The target here is an outer membrane protein porin from Tanacetum cinerariifolium; the sequence shown may be only one domain of it. The binder is a small protein of 63 residues, built mainly from two helices. Structures and outcomes alike are computed predictions, not measurements, so whether any of these designs really binds is unknown.

Target sequence: MKQQIILFEEDKRKFLAKNEFLEKVSSSVQKEYNDLLASNDVLRQRLETKFKFLKQDHSLEKMFDIIEKEYESNVSNIFITSSTFKTKNLELVKEMGDKVKRFDDEKMVFENKISKLENDLIQRVKDFDDVKTELSRRTDKFETYFTNLEKENALLK

Starting binder sequence: MTLRERFEALAERQYDEQLEEIEEEEDDDDDDDDAYEVAEAHYSVVYRAMMHFADSVEELLEA

Predicted complex (target, then binder):
């Protein structure tokens, strides 16, 4: 009972560690998306201003080339932001893995302790059965002795 | 070729580069799946932001 509760607590700690990891990664991913959208809005406003002056002079295909070039000129900022979030999340993966391994190691220690207690119990049951057998043997000897004494008394009559 | 289609090609190239980086950096055993899933979540967000931008600007041009 006590050891089963301890094993459940270790599983609970492992679940909580994984849940905390997922929450942190989810929050990080959402923040990255919001930062990217904010950056895109700035770039969109810049392009909107340019389009006010350029739209009359350029084909749609040429406008697409300008948009793609403008986006690509901001690619280093996108990659730096992206790389920062990726690095932080990979550190979280390692932290979660270390916690999980620590909890798995602790669980193994408790599992080994339970095994030893189970073996001790088996031995104690065997010892008890041996004592029961010896008590039965001694009881039989006393019964035989008392039966013989009763026979001796009957003959003295 | 639509602006969205141009940005899809750019995103695909970036995705391939990201997968190669993960494969080069991983030398541990059982944590590879979690690192891969984190990289996929990251790529998905970048892809979504790129497509949102391309669609938004294309609508601006058509107005």
């Amino acid at each position: 009972m006590k050891q089963q509760i301890i094993l459940f607590e270790e599983d609970k700690r492992k679940f909580l560690a994984k849940n905390e990891f997922l929450e942190k990664v989810s929050s990080s991913v959402q923040k990255e998306y919001n930062d990217l959208l904010a950056s895109n809005d700035v770039l969109r406003q810049r392009l909107e201003t340019k389009f006010k002056f350029l739209k009359q002079d350029h084909s749609l295909e040429k406008m697409f080339d300008i948009i793609e070039k403008e986006y690509e000129s901001n690619v280093s900022n996108i990659f730096i932001t992206s790389s920062t979030f990726k690095t932080k999340n990979l550190e979280l993966v390692k932290e979660m893995g270390d916690k999980v391994k620590r909890f798995d190691d602790e669980k193994m220690v408790f599992e080994n302790k339970i095994s030893k207690l189970e073996n001790d119990l088996i031995q104690r049951v065997k010892d008890f059965d041996d004592v029961k057998t010896e008590l039965s043997r001694r009881t039989d000897k006393f019964e035989t002795y008392f039966t013989n004494l009763e026979k001796e008394n009957a003959l003295l009559k | 070729m639509t602006l969205r289609e141009r940005f899809e090609a750019l995103a695909e190239r970036q995705y391939d580069e990201q997968l190669e980086e993960i494969e080069e950096e991983e030398d541990d055993d059982d944590d590879d799946d979690d690192a891969y899933e984190v990289a996929e979540a990251h790529y998905s967000v970048v892809y979504r932001a790129m497509m949102h931008f391309a669609d938004s600007v294309e609508e601006l041009l058509e107005a």

The site is a long, mostly helical surface of the target, with a short loop at F79 and I80. Greasy residues such as F51, F64, I67 and Y71 sit among charged ones such as E32, E48, K55, E68 and E72. The binder lays both helices along it. Each round tests replacements on the template, the best design so far.

Problem: Round 1 starts from the original design and makes F7->L + Q14->Y + D34->L + V45->P. In the template, F7 on helix 1 touches target E68 and Y71, and Q14 touches target F79. On helix 2, D34 rests on target V93, and V45 on target V29, E32 and Y33. Does the set help?

Solution: It is predicted to destabilize the complex severely, so the template stays. P45 still reaches the same three target residues, but binder R6 loses its contacts with target E61, F64 and D65. A likely reason is that proline disrupts helices, and V45 sits within one, though the other three replacements may share the blame.

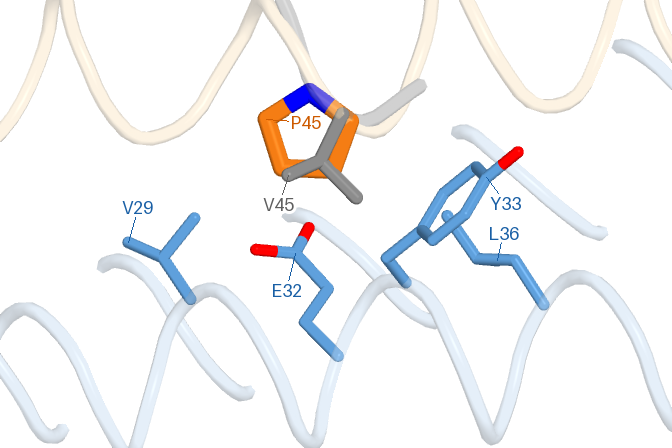
V45->P on the binder, with the old side chain in gray, the new one in orange and target residues V29, E32, Y33 and L36 in blue. These views use one predicted model apiece and draw its polar contacts as dashes; a bond that most other predictions lack is treated as absent in the text.

Problem: Round 2 makes V46->R + H52->M + L60->K, all on helix 2. V46 only grazes target E32, L36 and S82; H52 lies on target L37; L60 covers target E48 and F51. What does more charge do here?

Solution: The trio is expected to enhance affinity, and it becomes the new template. R46 now forms a salt bridge with target E32 and lies against target F79, while M52 and K60 keep the contacts of the residues they replace. Pairing a positive side chain with a negative one probably helps, although the round doesn't separate the three.

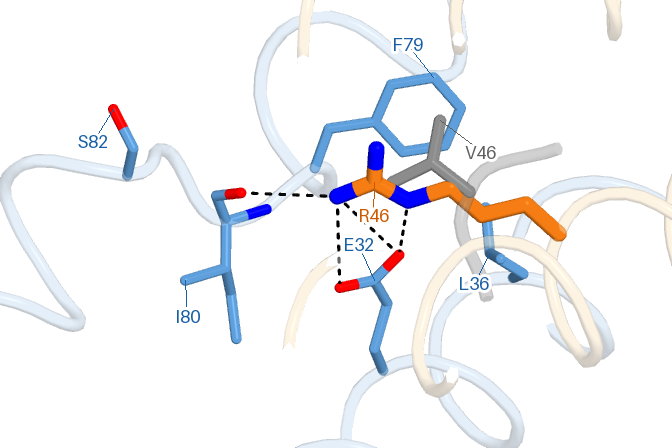
V46->R on the binder, near target residues E32, L36, F79, I80 and S82.

Problem: Round 3 makes M1->I + Q18->A + L61->E. M1, at the loose start of the chain, skims target F64, and Q18 has no steady partner. L61, near the end of helix 2, nestles against target F51, M63 and F64, and its backbone hydrogen-bonds to target K55. Can this end of the helix take a charge?

Solution: The variant is predicted to bind more weakly, and the template is kept. E61 keeps only a faint touch on target M63. A charged side chain is probably a poor match for a greasy pocket, though the other two replacements came along with it.

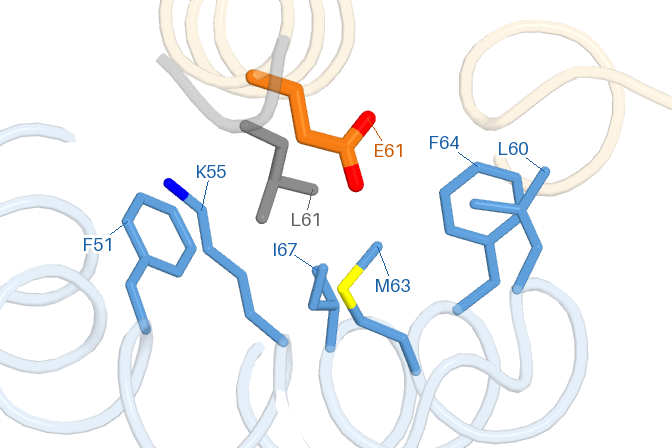
L61->E on the binder, near target residues F51, K55, M63, F64 and I67.

Problem: Round 4 makes L10->I + E21->A + V57->A. L10 on helix 1 touches target E72, E21 has no steady contact, and V57 on helix 2 meets target R44, F51 and I67. How much does trimming cost?

Solution: The set is predicted to be harmless, neither gain nor loss, and the template doesn't change. I10 shifts to target E68, and A57 barely reaches target F51. Binder F53 picks up target L47, which may offset some of what the smaller A57 gives up.

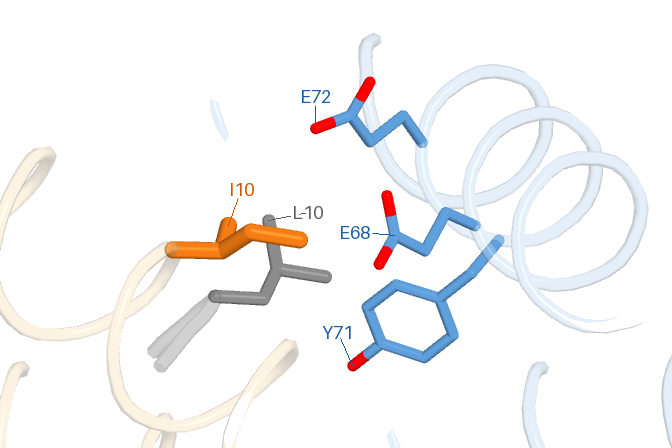
L10->I on the binder, near target residues E68, Y71 and E72.

Problem: Round 5 makes L10->M + A49->R + K60->R. L10 touches target E72, the small A49 sits against target Y33 and L36, and K60 lies along target E48 and F51. Is there room for longer side chains?

Solution: The answer is a strongly harmful prediction, and the template holds. The model can't place this variant reliably, so its new contacts can't be read. One plausible culprit is R49, a large charged side chain where a tiny one sat close to the target, but nothing isolates it.

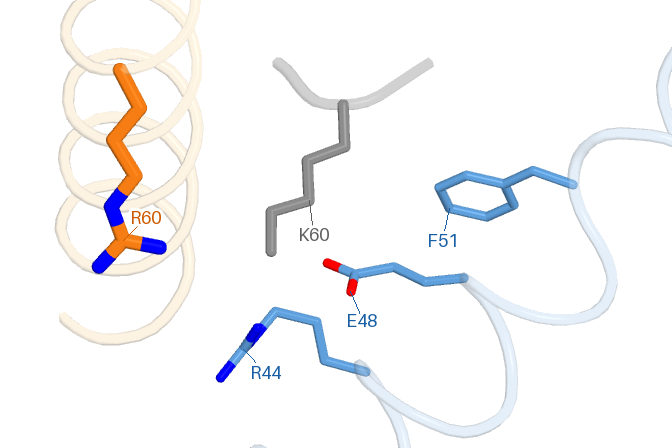
K60->R on the binder, laid onto the earlier design's pose, near target residues R44, E48 and F51.

Problem: Round 6 makes E21->R + R46->K + V57->L. E21 has no steady contact; R46 pairs with target E32 and lies on target F79; V57 touches target R44, F51 and I67. Does one positive residue serve as well as another at position 46?

Solution: This combination is expected to reduce affinity, so the template survives. K46 keeps the salt bridge with target E32 but trades target F79 for L36, and binder Q14 also lets go of F79. L57 holds the same partners as before. Weaker cover of F79 may matter, but the contacts don't settle it.

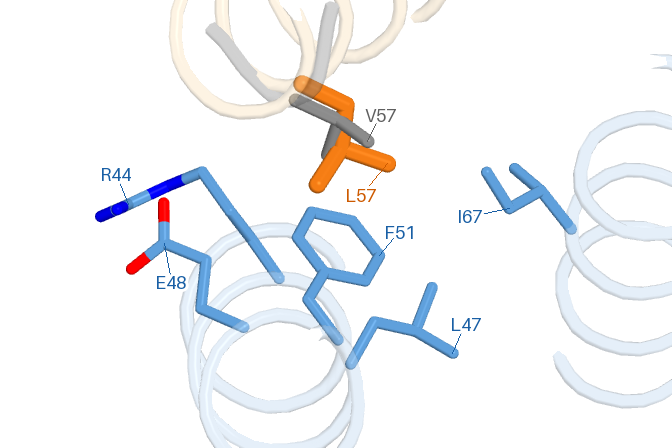
V57->L on the binder, near target residues R44, L47, E48, F51 and I67.

Problem: Round 7 makes T2->A + F53->Y + L61->I. T2 only brushes target F64. F53, on helix 2, fits among target N40, L43, R44 and Y71, and L61 sits on target F51, M63 and F64. Do close relatives do the same job?

Solution: Predicted binding is essentially unchanged, and the template remains. Y53 and I61 keep the side-chain contacts of their predecessors, although the backbone bond from position 61 to target K55 disappears. Similar size and character probably explain the tolerance.

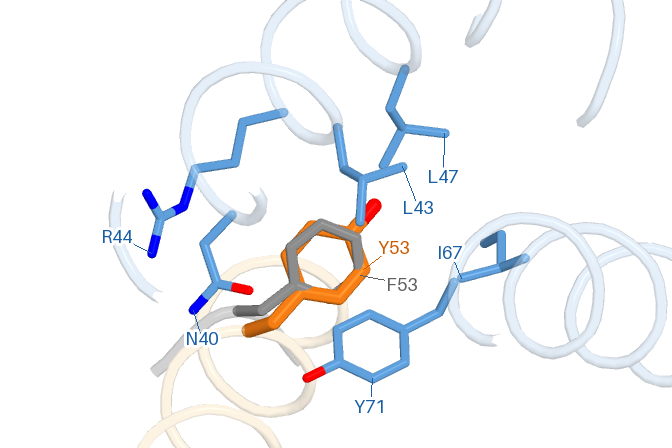
F53->Y on the binder, near target residues N40, L43, R44, L47, I67 and Y71.

Problem: Round 8 makes L10->F + S56->E + K60->F. L10 touches target E72, S56 grazes target R44, and K60 lies on target E48 and F51. Does adding bulk and a negative charge pay?

Solution: The change is predicted to be neutral, leaving the template in place. F10 reaches target Y71 as well as E72. E56 forms a salt bridge with target R44 but sits near the like charge of target D41, which may cancel the benefit. F60 keeps E48, loses F51 and gains a backbone bond to target K55.

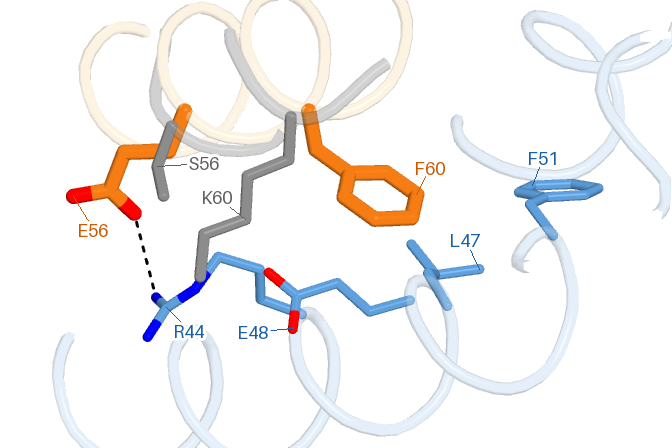
K60->F and S56->E on the binder, near target residues R44, L47, E48 and F51.

Problem: Round 9 makes Q14->Y + D31->E + D34->R + H42->Y. Q14 touches target F79, and D31 has no steady contact. D34 forms a salt bridge with target K18 and touches target F21, while H42 sits among target S28, V29, E32 and F85, with a hydrogen bond to E32. Is it worth disturbing them?

Solution: The set is predicted to stabilize the complex, and it becomes the template. Y14 keeps F79 and adds a hydrogen bond to target E72; Y42 keeps V29, E32 and F85, and gains I80 and a hydrogen bond to target N89. Tyrosine can offer both an aromatic face and a polar group, which probably suits this mixed surface. R34 gives up its salt bridge and now lies near the like charge of K18, so not every contact improves.

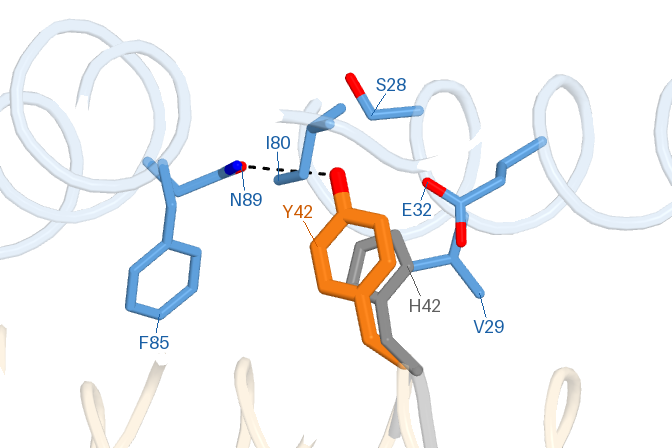
H42->Y on the binder, near target residues S28, V29, E32, I80, F85 and N89.

Problem: Round 10 makes M1->Y + T2->L + Y14->F + L61->Q. M1 and T2 skim target F64, Y14 holds target E72 and F79, and L61 covers target F51, M63 and F64. What happens when Y14 loses its hydroxyl and L61 turns polar?

Solution: The variant is predicted to bind far more weakly, and the template stands. No dependable placement emerges, so new contacts are unknown. Polar Q61 in a greasy pocket is one likely contributor among four.

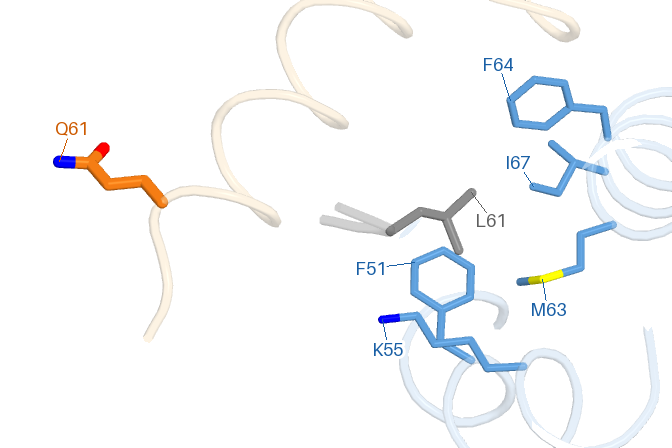
L61->Q on the binder, laid onto the earlier design's pose, near target residues F51, K55, M63, F64 and I67.

Problem: Round 11 makes E17->Y + R46->N + F53->S. E17 brushes target S82, R46 pairs with target E32 and touches F79, and F53 fits among target N40, L43, R44 and Y71. Can smaller, polar residues take over on helix 2?

Solution: They are expected to reduce affinity sharply, so the template is unchanged. The modelled pose is too uncertain to read. S53 is much smaller than phenylalanine and lacks its ring, which probably hurts, while N46 also gives up a positive charge.

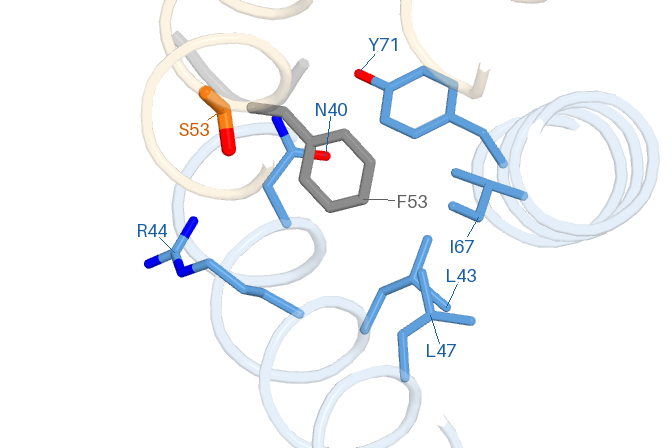
F53->S on the binder, laid onto the earlier design's pose, near target residues N40, L43, R44, L47, I67 and Y71.

Problem: Round 12 makes E21->Q + E31->W + R46->Q + F53->Q. E21 touches target S82; E31 lies on target V93 and K94, near the like charge of D98; R46 and F53 have the partners just described. Does a longer polar residue at position 53 fare differently?

Solution: The complex is predicted to be heavily destabilized, and the template carries on. Again the binder has no trustworthy position. Q53 has length but no greasy ring, a likely weakness, though three other replacements share the result.

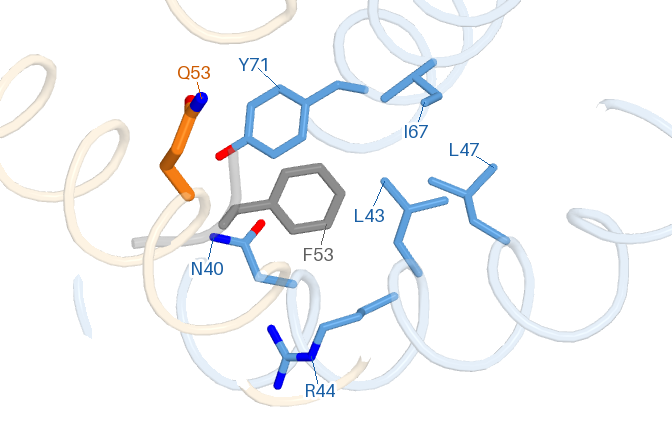
F53->Q on the binder, laid onto the earlier design's pose, near target residues N40, L43, R44, L47, I67 and Y71.

Problem: Round 13 makes V45->A + M50->F + K60->L. V45 touches target V29 and Y33, M50 touches target Y71, and K60 lies on target E48 and F51. Does more grease at two positions make up for less at a third?

Solution: The trade is predicted to be very harmful; the template stays. L60 actually adds target L47, and F50 keeps Y71, but the smaller A45 loses V29. Far away, binder L3 lets go of target F64 and I67. The local contacts alone don't explain so large a drop.

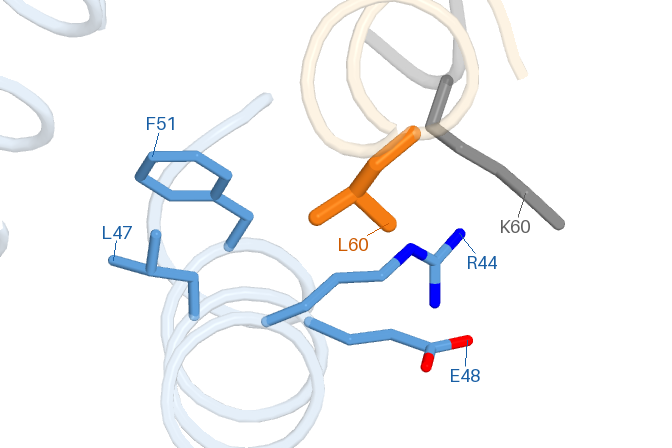
K60->L on the binder, near target residues R44, L47, E48 and F51.

Problem: Round 14 makes E31->D + F53->G + E58->W. E31 touches target V93 and K94, F53 fills its place among target N40, L43, R44 and Y71, and E58 barely meets target F64. What if position 53 has no side chain at all?

Solution: Predicted affinity falls steeply, and the template is retained. The new arrangement can't be read with confidence. Glycine removes the whole aromatic group and also tends to loosen helices, a probable part of the loss.

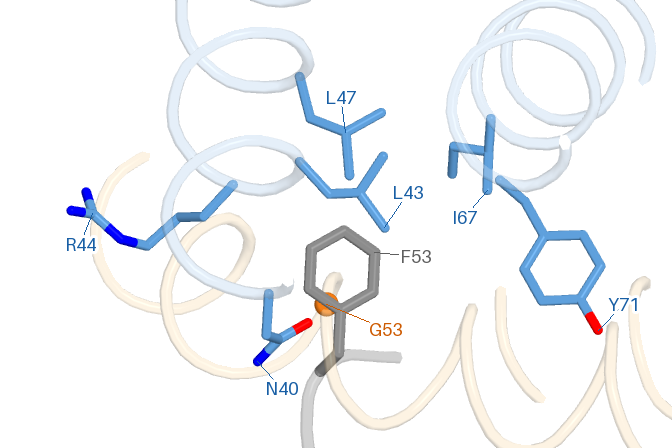
F53->G on the binder, near target residues N40, L43, R44, L47, I67 and Y71.

Problem: Round 15 makes A41->L + Y42->T + R46->F + E58->W. A41 skims target V29, and E58 skims target F64. Y42 touches target V29, E32, I80 and F85 and bonds to N89, while R46 pairs with target E32. Can the new side chains replace those links?

Solution: The set is predicted to bind much more weakly, so the template persists. Its pose is unresolved. T42 has no ring and F46 no charge to pair with E32, either of which could contribute.

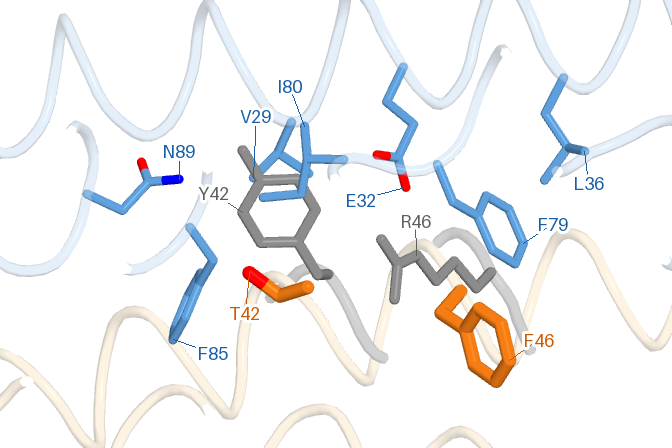
Y42->T and R46->F on the binder, laid onto the earlier design's pose, near target residues V29, E32, L36, F79, I80, F85 and N89.

Problem: Round 16 makes M1->F + R34->L + A35->M. M1 skims target F64; R34 touches target V93 and M96 near the like charge of K18; A35 grazes target F85, L90 and V93. Is greasier better here?

Solution: It is expected to reduce affinity greatly, and the template holds its place. L34 touches target F21 and M96, and M35 makes fuller contact with N89, L90 and V93. Those gains don't explain the poor result, a reminder that more contact isn't always better.

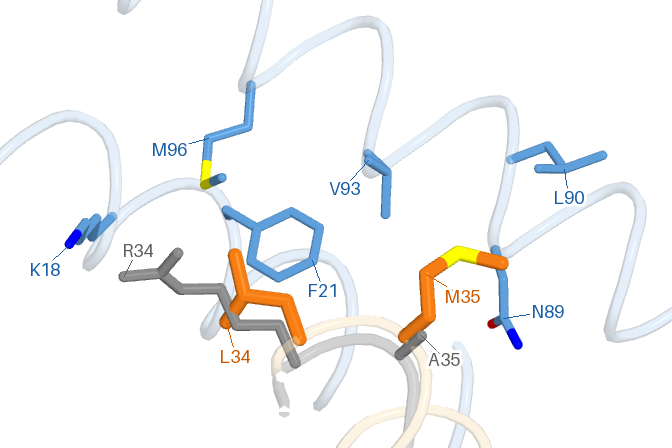
R34->L and A35->M on the binder, near target residues K18, F21, N89, L90, V93 and M96.

Problem: Round 17 makes A35->S + A41->E + E58->Q + L61->N. A35, A41 and E58 make only light contact, with target V93, V29 and F64 among their neighbors, while L61 covers target F51, M63 and F64. Can four polar side chains be absorbed?

Solution: The prediction is strongly harmful, and the template goes on. No reliable pose is available. Polar N61 where a greasy residue sat is a likely factor, but not an isolated one.

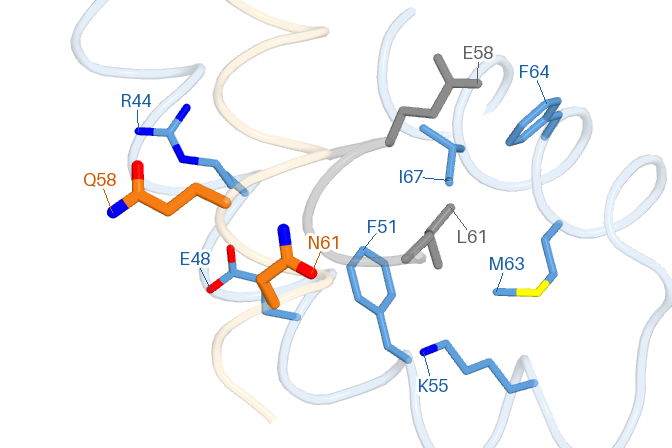
L61->N and E58->Q on the binder, laid onto the earlier design's pose, near target residues R44, E48, F51, K55, M63, F64 and I67.

Problem: Round 18 makes F7->L + Y14->M + Y42->R + R46->Q. F7 touches target I67, E68 and Y71; Y14 bonds to target E72 and touches F79; Y42 and R46 keep the partners given in round 15, with R46 also on F79. Can R42 take over the pairing with E32?

Solution: It does, yet the complex is predicted to be far less stable, and the template is kept. R42 also bonds to the backbone of target I80, but loses V29 and N89. M14 gives up both E72 and F79 for V75, L7 drops I67, and Q46 no longer pairs with E32. The lost aromatic and polar contacts probably outweigh the new salt bridge.

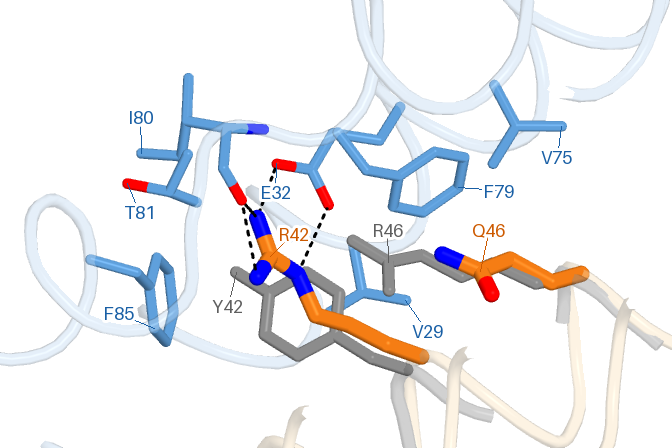
Y42->R and R46->Q on the binder, near target residues V29, E32, V75, F79, I80, T81 and F85.

The best design overall is therefore the template set in round 9, which also carries the replacements from round 2. It is predicted to bind far more tightly than the starting design.

Final binder sequence: MTLRERFEALAERYYDEQLEEIEEEEDDDDEDDRAYEVAEAYYSVRYRAMMMFADSVEEKLEA

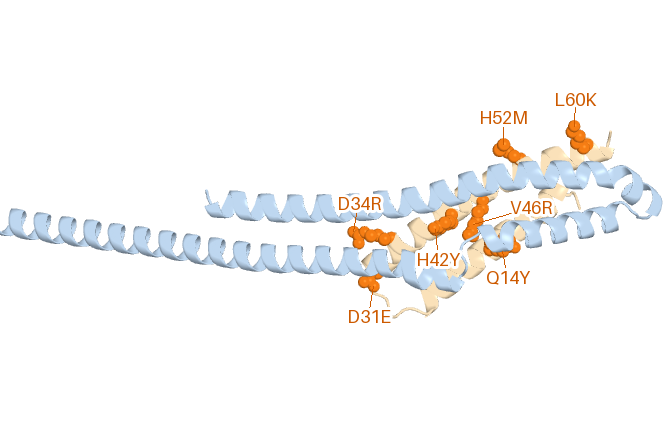
The whole final complex, with the target in pale blue, the binder in pale orange and the side chains that differ from the start as orange spheres.

What does this target want from a binder? The predictions favor a greasy residue at position 61, against target F51, M63 and F64: isoleucine is tolerated, while every round with E, Q or N there loses. Position 53 favors an aromatic ring, F or Y, among target N40, L43, R44 and Y71; S, Q and G appear only in heavily losing rounds. Position 46 favors arginine, facing target E32 and F79, with lysine, N, Q and F all in losing sets. Tyrosine looks favorable at 42, beside target V29, I80, F85 and N89, and at 14, beside target E72 and F79, although Y14 also appears in the losing first round. Position 7 is best left as phenylalanine, and 45 as valine.

Some positions are more forgiving. Position 10 accepts I or F, 57 accepts alanine, and 60 works with K or F, though R and L there fall in losing sets. The predictions advise against proline within helix 2, polar residues in the greasy pocket, and large or charged replacements at the small alanines 35, 41 and 49. Because most replacements were tested together, these are leanings rather than proven rules.